# Mutations in a nanobody designed against a DUF1579 domain-containing protein

The target was a DUF1579 domain-containing protein from a Gemmatimonadota bacterium.

Target sequence: MAKSTFRPGPPPKSWTRTYEASGENVKYTDSLVDADGKAEVSEWTGSYDGKDHPFAGSPDYDAQAVKASNPFRATFTLKKAGKVVGTGTRVLSRDGKVMTIRLKLTNAKGQTFNNIRVFEKR

Starting nanobody, numbered sequentially along the chain: EVQLVESGGGLVQAGGSLRLFCAASGFTVSKFDMAWLRQAPGKRREWVALIDKNGNTYYADSVKDRFTISRDNAKNTVSLQMNSLKPEDTAIYFCARLIFLLPSLWGQGTQVTVSS

Backbone model:
Amino acid sequence: MAKSTFRPGPPPKSWTRTYEASGENVKYTDSLVDADGKAEVSEWTGSYDGKDHPFAGSPDYDAQAVKASNPFRATFTLKKAGKVVGTGTRVLSRDGKVMTIRLKLTNAKGQTFNNIRVFEKR
Amino acid sequence: EVQLVESGGGLVQAGGSLRLFCAASGFTVSKFDMAWLRQAPGKRREWVALIDKNGNTYYADSVKDRFTISRDNAKNTVSLQMNSLKPEDTAIYFCARLIFLLPSLWGQGTQVTVSS
């Protein structure tokens, strides 16, 4: 079973994402400490088949679908109660040590947020 | 039961060539991204050549223009042609099935040693 850990760039106090792959499934766990010092843990398990798989531990979304177009680029869709609330891309550097996530989220009031997150493999 | 078995490693003089083979069982190689990774003593395992399910090939800068990855769908194998070998290519070479560059399956590896 392969494992990788990514750490985000400079914004909140800490953010570590750990990946595991086995068979056709990928599992990742986010361990986040926000700017106020509060800890959050979320988890996703699924294959990169473009189908919805459950997302646990987030107040903002409960499902994610991921599809890889090539070994270095994947697109994803986030849903809450069947409604699309986010879309984005994940791009890996050629050496696999940096992952850049571009995310567009829409909250319940219809406001759209754009985020760029950069993880470095430790 | 899924399995990858590497073969073709050995000792070769610098400047020489070697061809590695990877036989897959329990799944169809053309439906997955497949790669060769290597691990030199004291170093982390790193990918060197990759062929995606559409047939596109990718190479690490250190082996570009010297190594060629190919796939034989009829034999369900992946191979790596290694030319102009250098002592720094000495490593254990692993065949792997990838999900978004993450190895989800790999074999036991085959040793390649390049003498000066």

All structures and binding effects described here were predicted computationally, and none was measured.

## Y59E

Y59E produced essentially no change in predicted binding, and the starting design was kept. Tyrosine and glutamate at this CDR2 position both only grazed target R94, so the new negative charge gained no salt bridge.

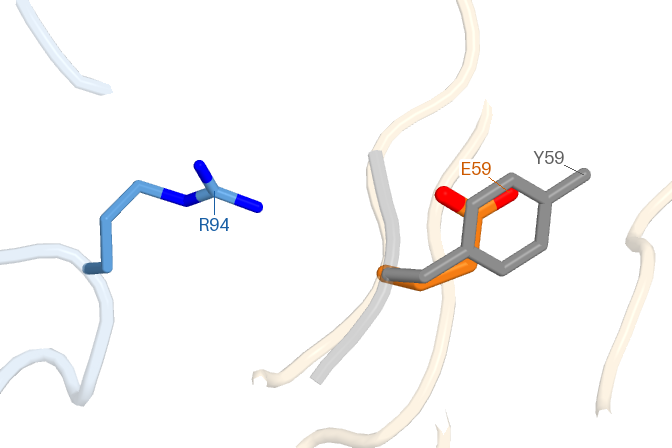
Y59E beside target R94, with the old side chain gray, the new one orange and target residues blue. Dashes in these pictures mark polar contacts in a single prediction; the text goes by what most predictions agree on, which may be fewer bonds.

## D33W

The D33W variant was expected to bind far less tightly than the starting design. In CDR1, D33 had lightly touched target P71, whereas tryptophan left no reliable bound structure. The large indole may have lacked room.

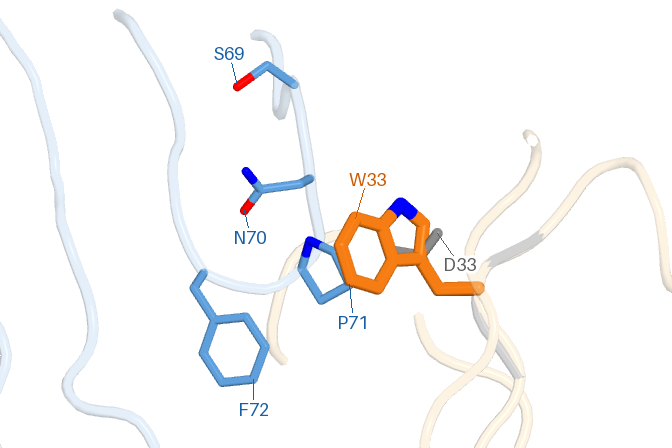
D33W laid onto the earlier pose, near target S69, N70, P71 and F72.

## N54S

Per the model, N54S greatly impaired recognition of the target. N54, in CDR2, had only brushed target S69, yet the serine variant could not be placed with confidence. So marginal a contact did not explain the loss.

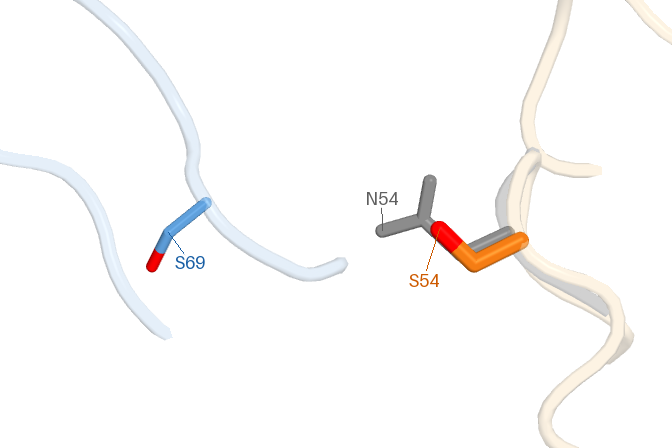
N54S laid onto the earlier pose, beside target S69.

## S104W

Given S104W, the model expected sharply diminished binding. This CDR3 serine had rested against target A21 and S22 and hydrogen-bonded to the G23 backbone. Tryptophan, which yielded no dependable complex, was probably too bulky for such a close approach.

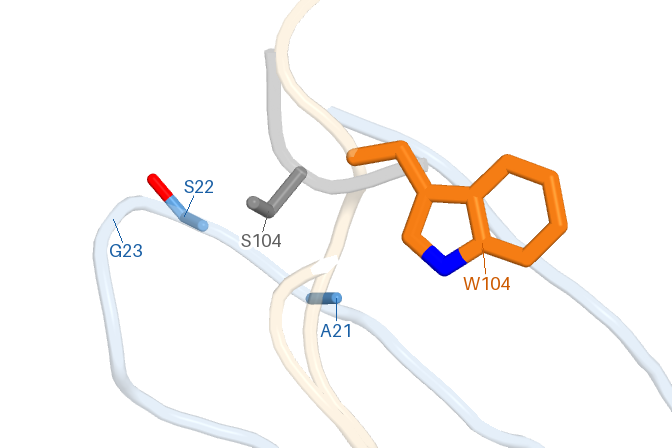
S104W laid onto the earlier pose, near target A21, S22 and G23.

## D52Q

D52Q produced much weaker predicted binding. D52, in CDR2, had lain against target P71, while glutamine left the binding mode uncertain. The longer side chain may have fitted poorly beside the proline.

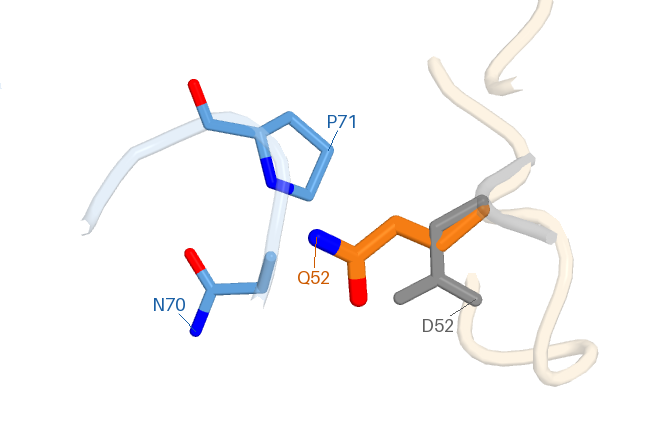
D52Q laid onto the earlier pose, near target N70 and P71.

## F100N

The F100N variant was predicted to bind far more weakly than the starting design. F100, in CDR3, had occupied a pocket formed by target Y48, P71, F72, R73, A74, R90 and L92. No convincing complex emerged with asparagine, which was presumably too small and polar to replace the ring.

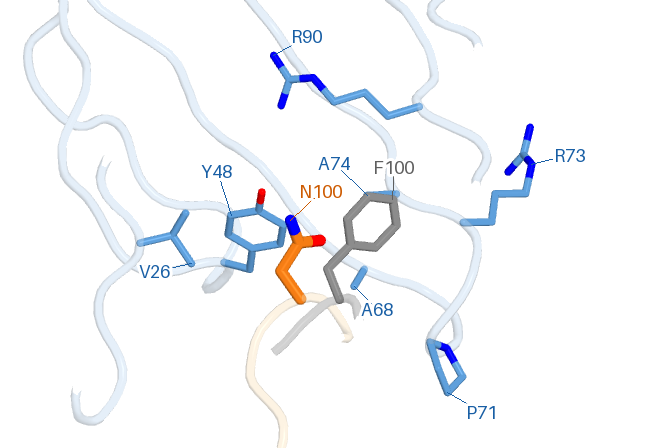
F100N laid onto the earlier pose, among target residues including Y48, P71, A74 and R90.

## L50I

According to the model, L50I enhanced recognition, and the variant became the best design so far. Leucine at this CDR2 position had contacted target P71, while isoleucine reached both P71 and F72. Branching nearer the backbone apparently gave a better fit to these two nonpolar rings.

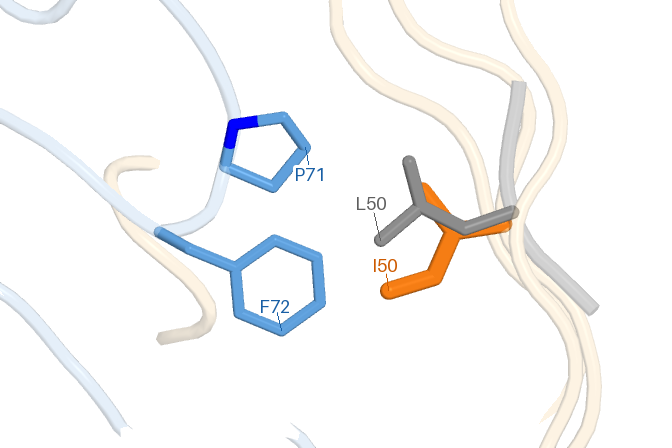
L50I beside target P71 and F72.

## S104R

With S104R added to the L50I design, the model expected diminished binding. Arginine kept target A21 and hydrogen-bonded to the E20 backbone, but gave up serine's contacts with S22 and G23. Nanobody R97 traded its bond to the target G23 backbone for a salt bridge with E24, while nanobody F32 and I99 lost their packing against E24. The new polar interactions seemingly did not compensate.

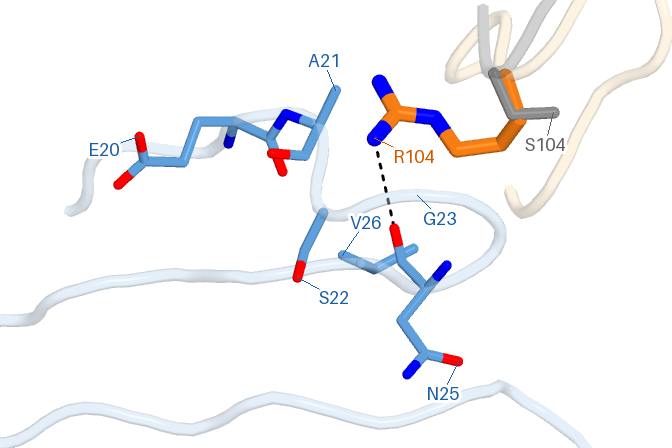
S104R near target E20, A21, S22 and G23.

## S104K

S104K produced weaker predicted binding than the L50I design. Of serine's target partners, lysine retained only A21. Nanobody I99 also lost target E24, and nanobody L102 lost target V26, suggesting that the long side chain disturbed the seating of CDR3.

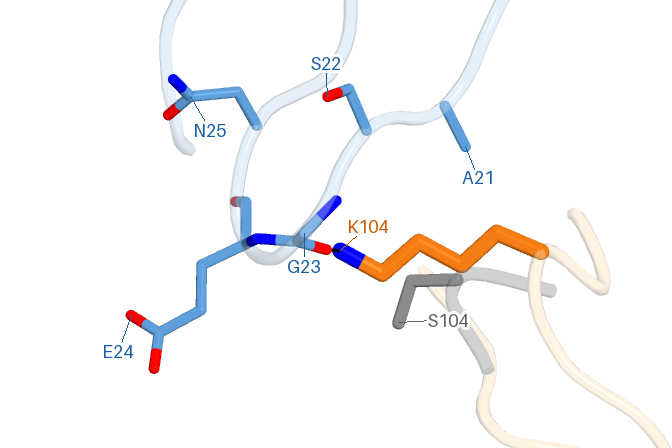
S104K near target A21, S22, G23 and E24.

## L101V

The L101V variant was expected to bind less tightly than the best design so far. L101, in CDR3, had packed against target F72 and L92 and formed a main-chain hydrogen bond with P71. Valine touched all three but lost the bond, perhaps because its shorter, β-branched side chain shifted the loop.

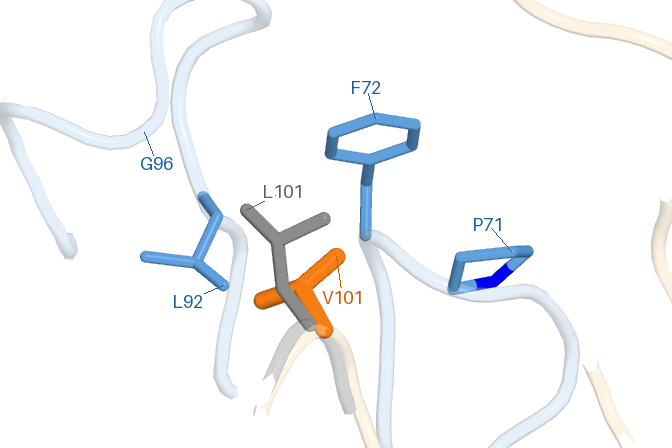
L101V among target P71, F72, L92 and G96.

## S104F

Per the model, S104F impaired recognition. Phenylalanine contacted target A21 and E24 but lost S22 and the hydrogen bond to G23. Nanobody D33 and I99 also came away from target P71 and E24, respectively. Aromatic and basic replacements alike thus pointed to a need for serine's small size, its hydroxyl, or both.

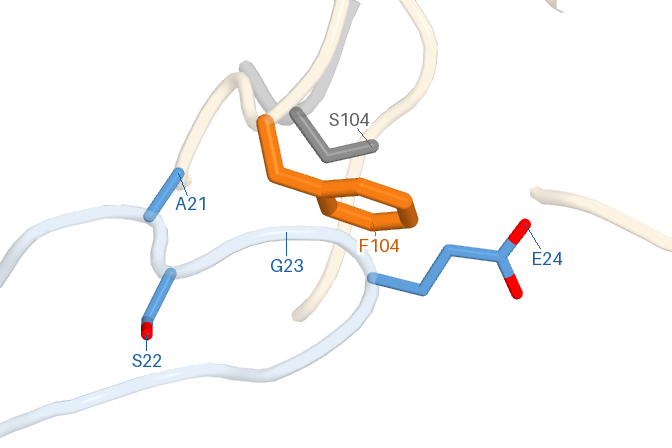
S104F near target A21, S22, G23 and E24.

## I99V/F100N

Given I99V/F100N, the model expected greatly diminished binding. In CDR3, I99 had packed against target E24, V26 and Y48, whereas valine only skimmed G23 and V26. Asparagine kept just Y48 from the target pocket, and nanobody D33 lost target P71. F100N had been very damaging alone, so the effect of I99V could not be judged.

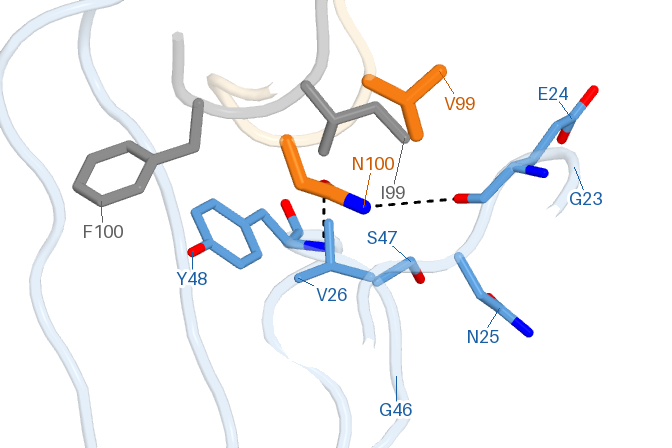
I99V/F100N near target G23, V26 and Y48, with the old binder laid onto the new pose.

## L101V/L102V

L101V/L102V produced weaker predicted binding. V101 kept only target L92, losing F72 and the bond to P71. Next to it in CDR3, V102 retained target Y19 and A21 but exchanged V26 for E20. Nanobody I99 gained target N25, while nanobody F100 and S104 lost target L92 and A21, respectively. Shortening both leucines probably loosened the hydrophobic fit, although L101V alone might have accounted for the decline.

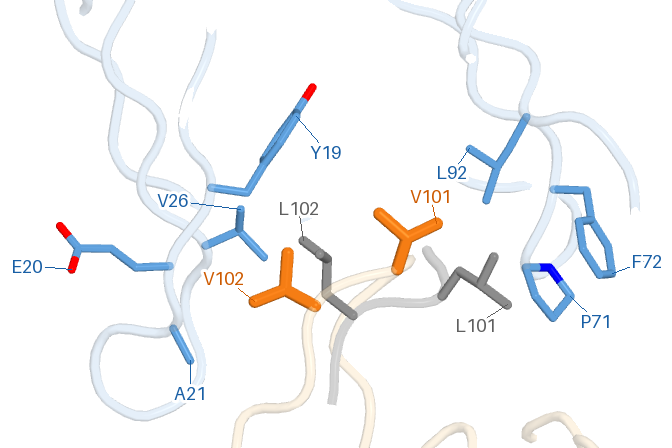
L101V/L102V near target Y19, E20, A21, V26, P71, F72 and L92.

## F100W

The F100W variant was predicted to bind more tightly than the L50I design, and L50I/F100W became the best design so far. Tryptophan kept phenylalanine's pocket contacts except target P71, added Y19, A68 and M99, and hydrogen-bonded to the F72 backbone. The larger ring system appeared to fill space that phenylalanine had left empty.

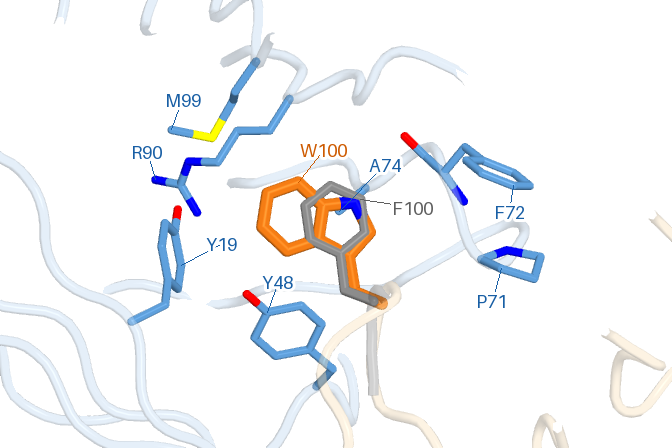
F100W among target Y19, Y48, P71, F72, A74, R90 and M99.

## I99Y

In the model, I99Y severely impaired recognition relative to L50I/F100W. Isoleucine had fitted against target E24, V26 and Y48, but tyrosine gave no trustworthy binding mode. Unlike the neighboring pocket, this site probably could not accommodate an aromatic ring.

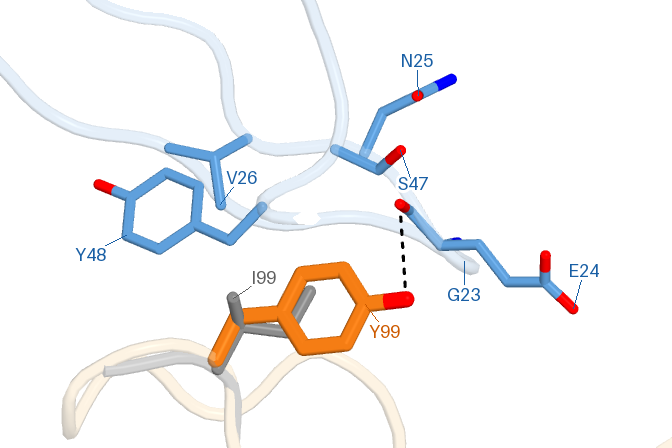
I99Y near target residues including E24, V26 and Y48.

## I50M/W100R

Given I50M/W100R, the model expected far weaker binding. I50 had covered target P71 and F72, and W100 had filled the pocket, but the double mutant had no well-defined placement. Putting a charge in a largely hydrophobic pocket lined partly by target R73 and R90 was a plausible cause, though neither mutation was tested alone.

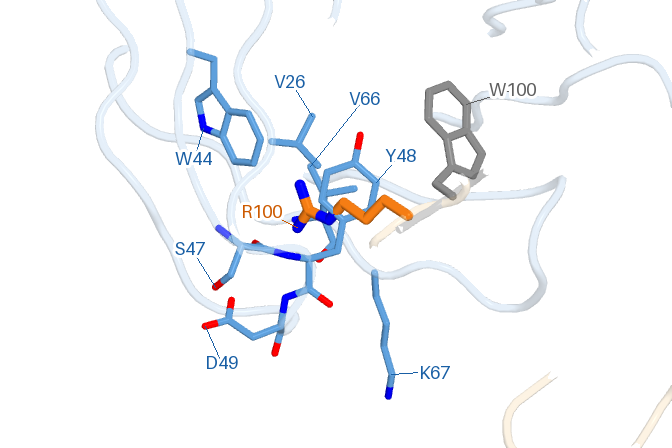
W100R laid onto the earlier pose, near target residues including V26, Y48 and D49.

## F32E/R97K

F32E/R97K produced tighter predicted binding, and adding it to L50I/F100W gave the best design so far. In CDR3, K97 preserved arginine's hydrogen bond to the target G23 backbone and added a salt bridge with E24. Nanobody S104 also gained packing against target G23. In CDR1, however, E32 replaced phenylalanine's packing on target E24 with a nearby like charge. The new attractions may have outweighed that repulsion, but neither mutation could be credited separately.

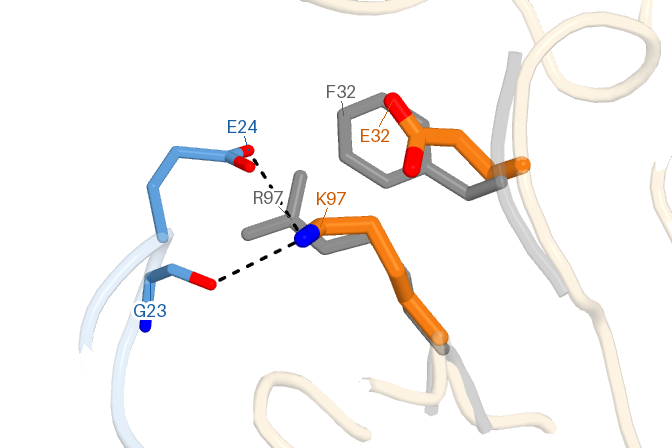
F32E/R97K beside target G23 and E24.

## D52G

The D52G variant was expected to bind about as well as the best design so far and was not carried forward. Glycine lost aspartate's packing on target P71 and made no persistent contact. That packing therefore seemed dispensable, and the earlier D52Q result more likely reflected added bulk than lost charge.

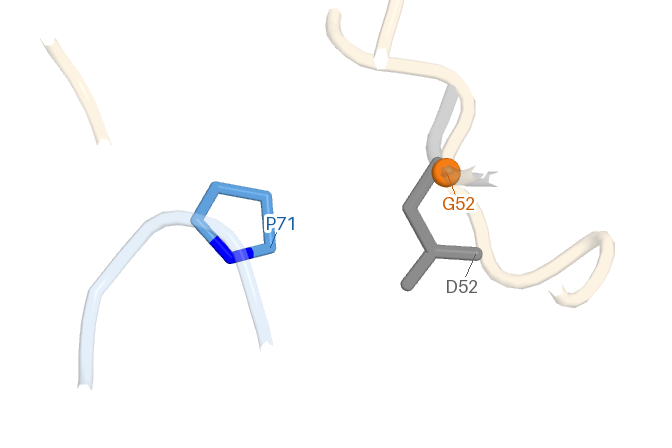
D52G beside target P71.

## Final design

The best design overall carried F32E/L50I/R97K/F100W. It was predicted to bind far better than the starting nanobody, with a confidently modelled interface.

Final sequence: EVQLVESGGGLVQAGGSLRLFCAASGFTVSKEDMAWLRQAPGKRREWVAIIDKNGNTYYADSVKDRFTISRDNAKNTVSLQMNSLKPEDTAIYFCAKLIWLLPSLWGQGTQVTVSS

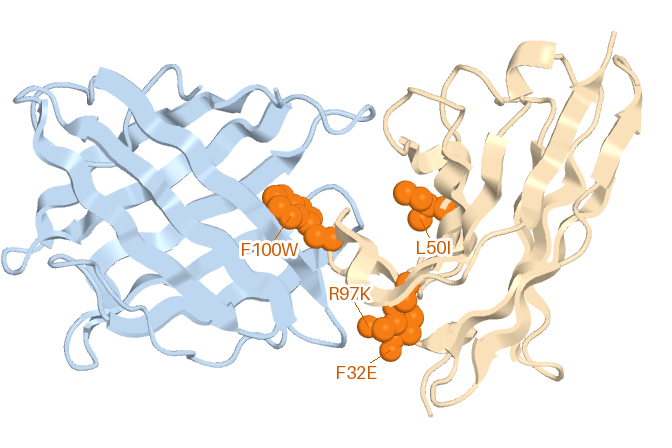
The final complex, with the target pale blue, the nanobody pale orange and side chains that differ from the start shown as orange spheres.

## What the predictions favored

The predictions favored a hydrophobic CDR3 centered on a large aromatic residue at position 100. Tryptophan did best there, filling the target pocket that included Y19, Y48, F72, R90, L92 and M99. Aliphatic nanobody residues flanked it: I99 against target E24, V26 and Y48, L101 against F72 and L92, and L102 against Y19, A21 and V26.

Target P71 and F72 formed an adjoining nonpolar patch, covered by nanobody I50, preferred over leucine, and Y58. In the framework, W47 packed against target F72 and bonded to the R94 backbone, while R44 bonded to the target R122 backbone. W47, R44 and Y58 were never varied.

The target stretch from A21 to E24 favored a small hydrogen-bonding serine at nanobody position 104. It also accepted a salt bridge from nanobody K97, although that lysine was assessed only together with E32.

Within the nanobody, the predictions disfavored larger side chains at positions 33, 52, 99 and 104, valine at 101, and asparagine or probably arginine at 100. N54S was also costly, for unclear reasons, whereas Y59E and D52G were tolerated without predicted gain.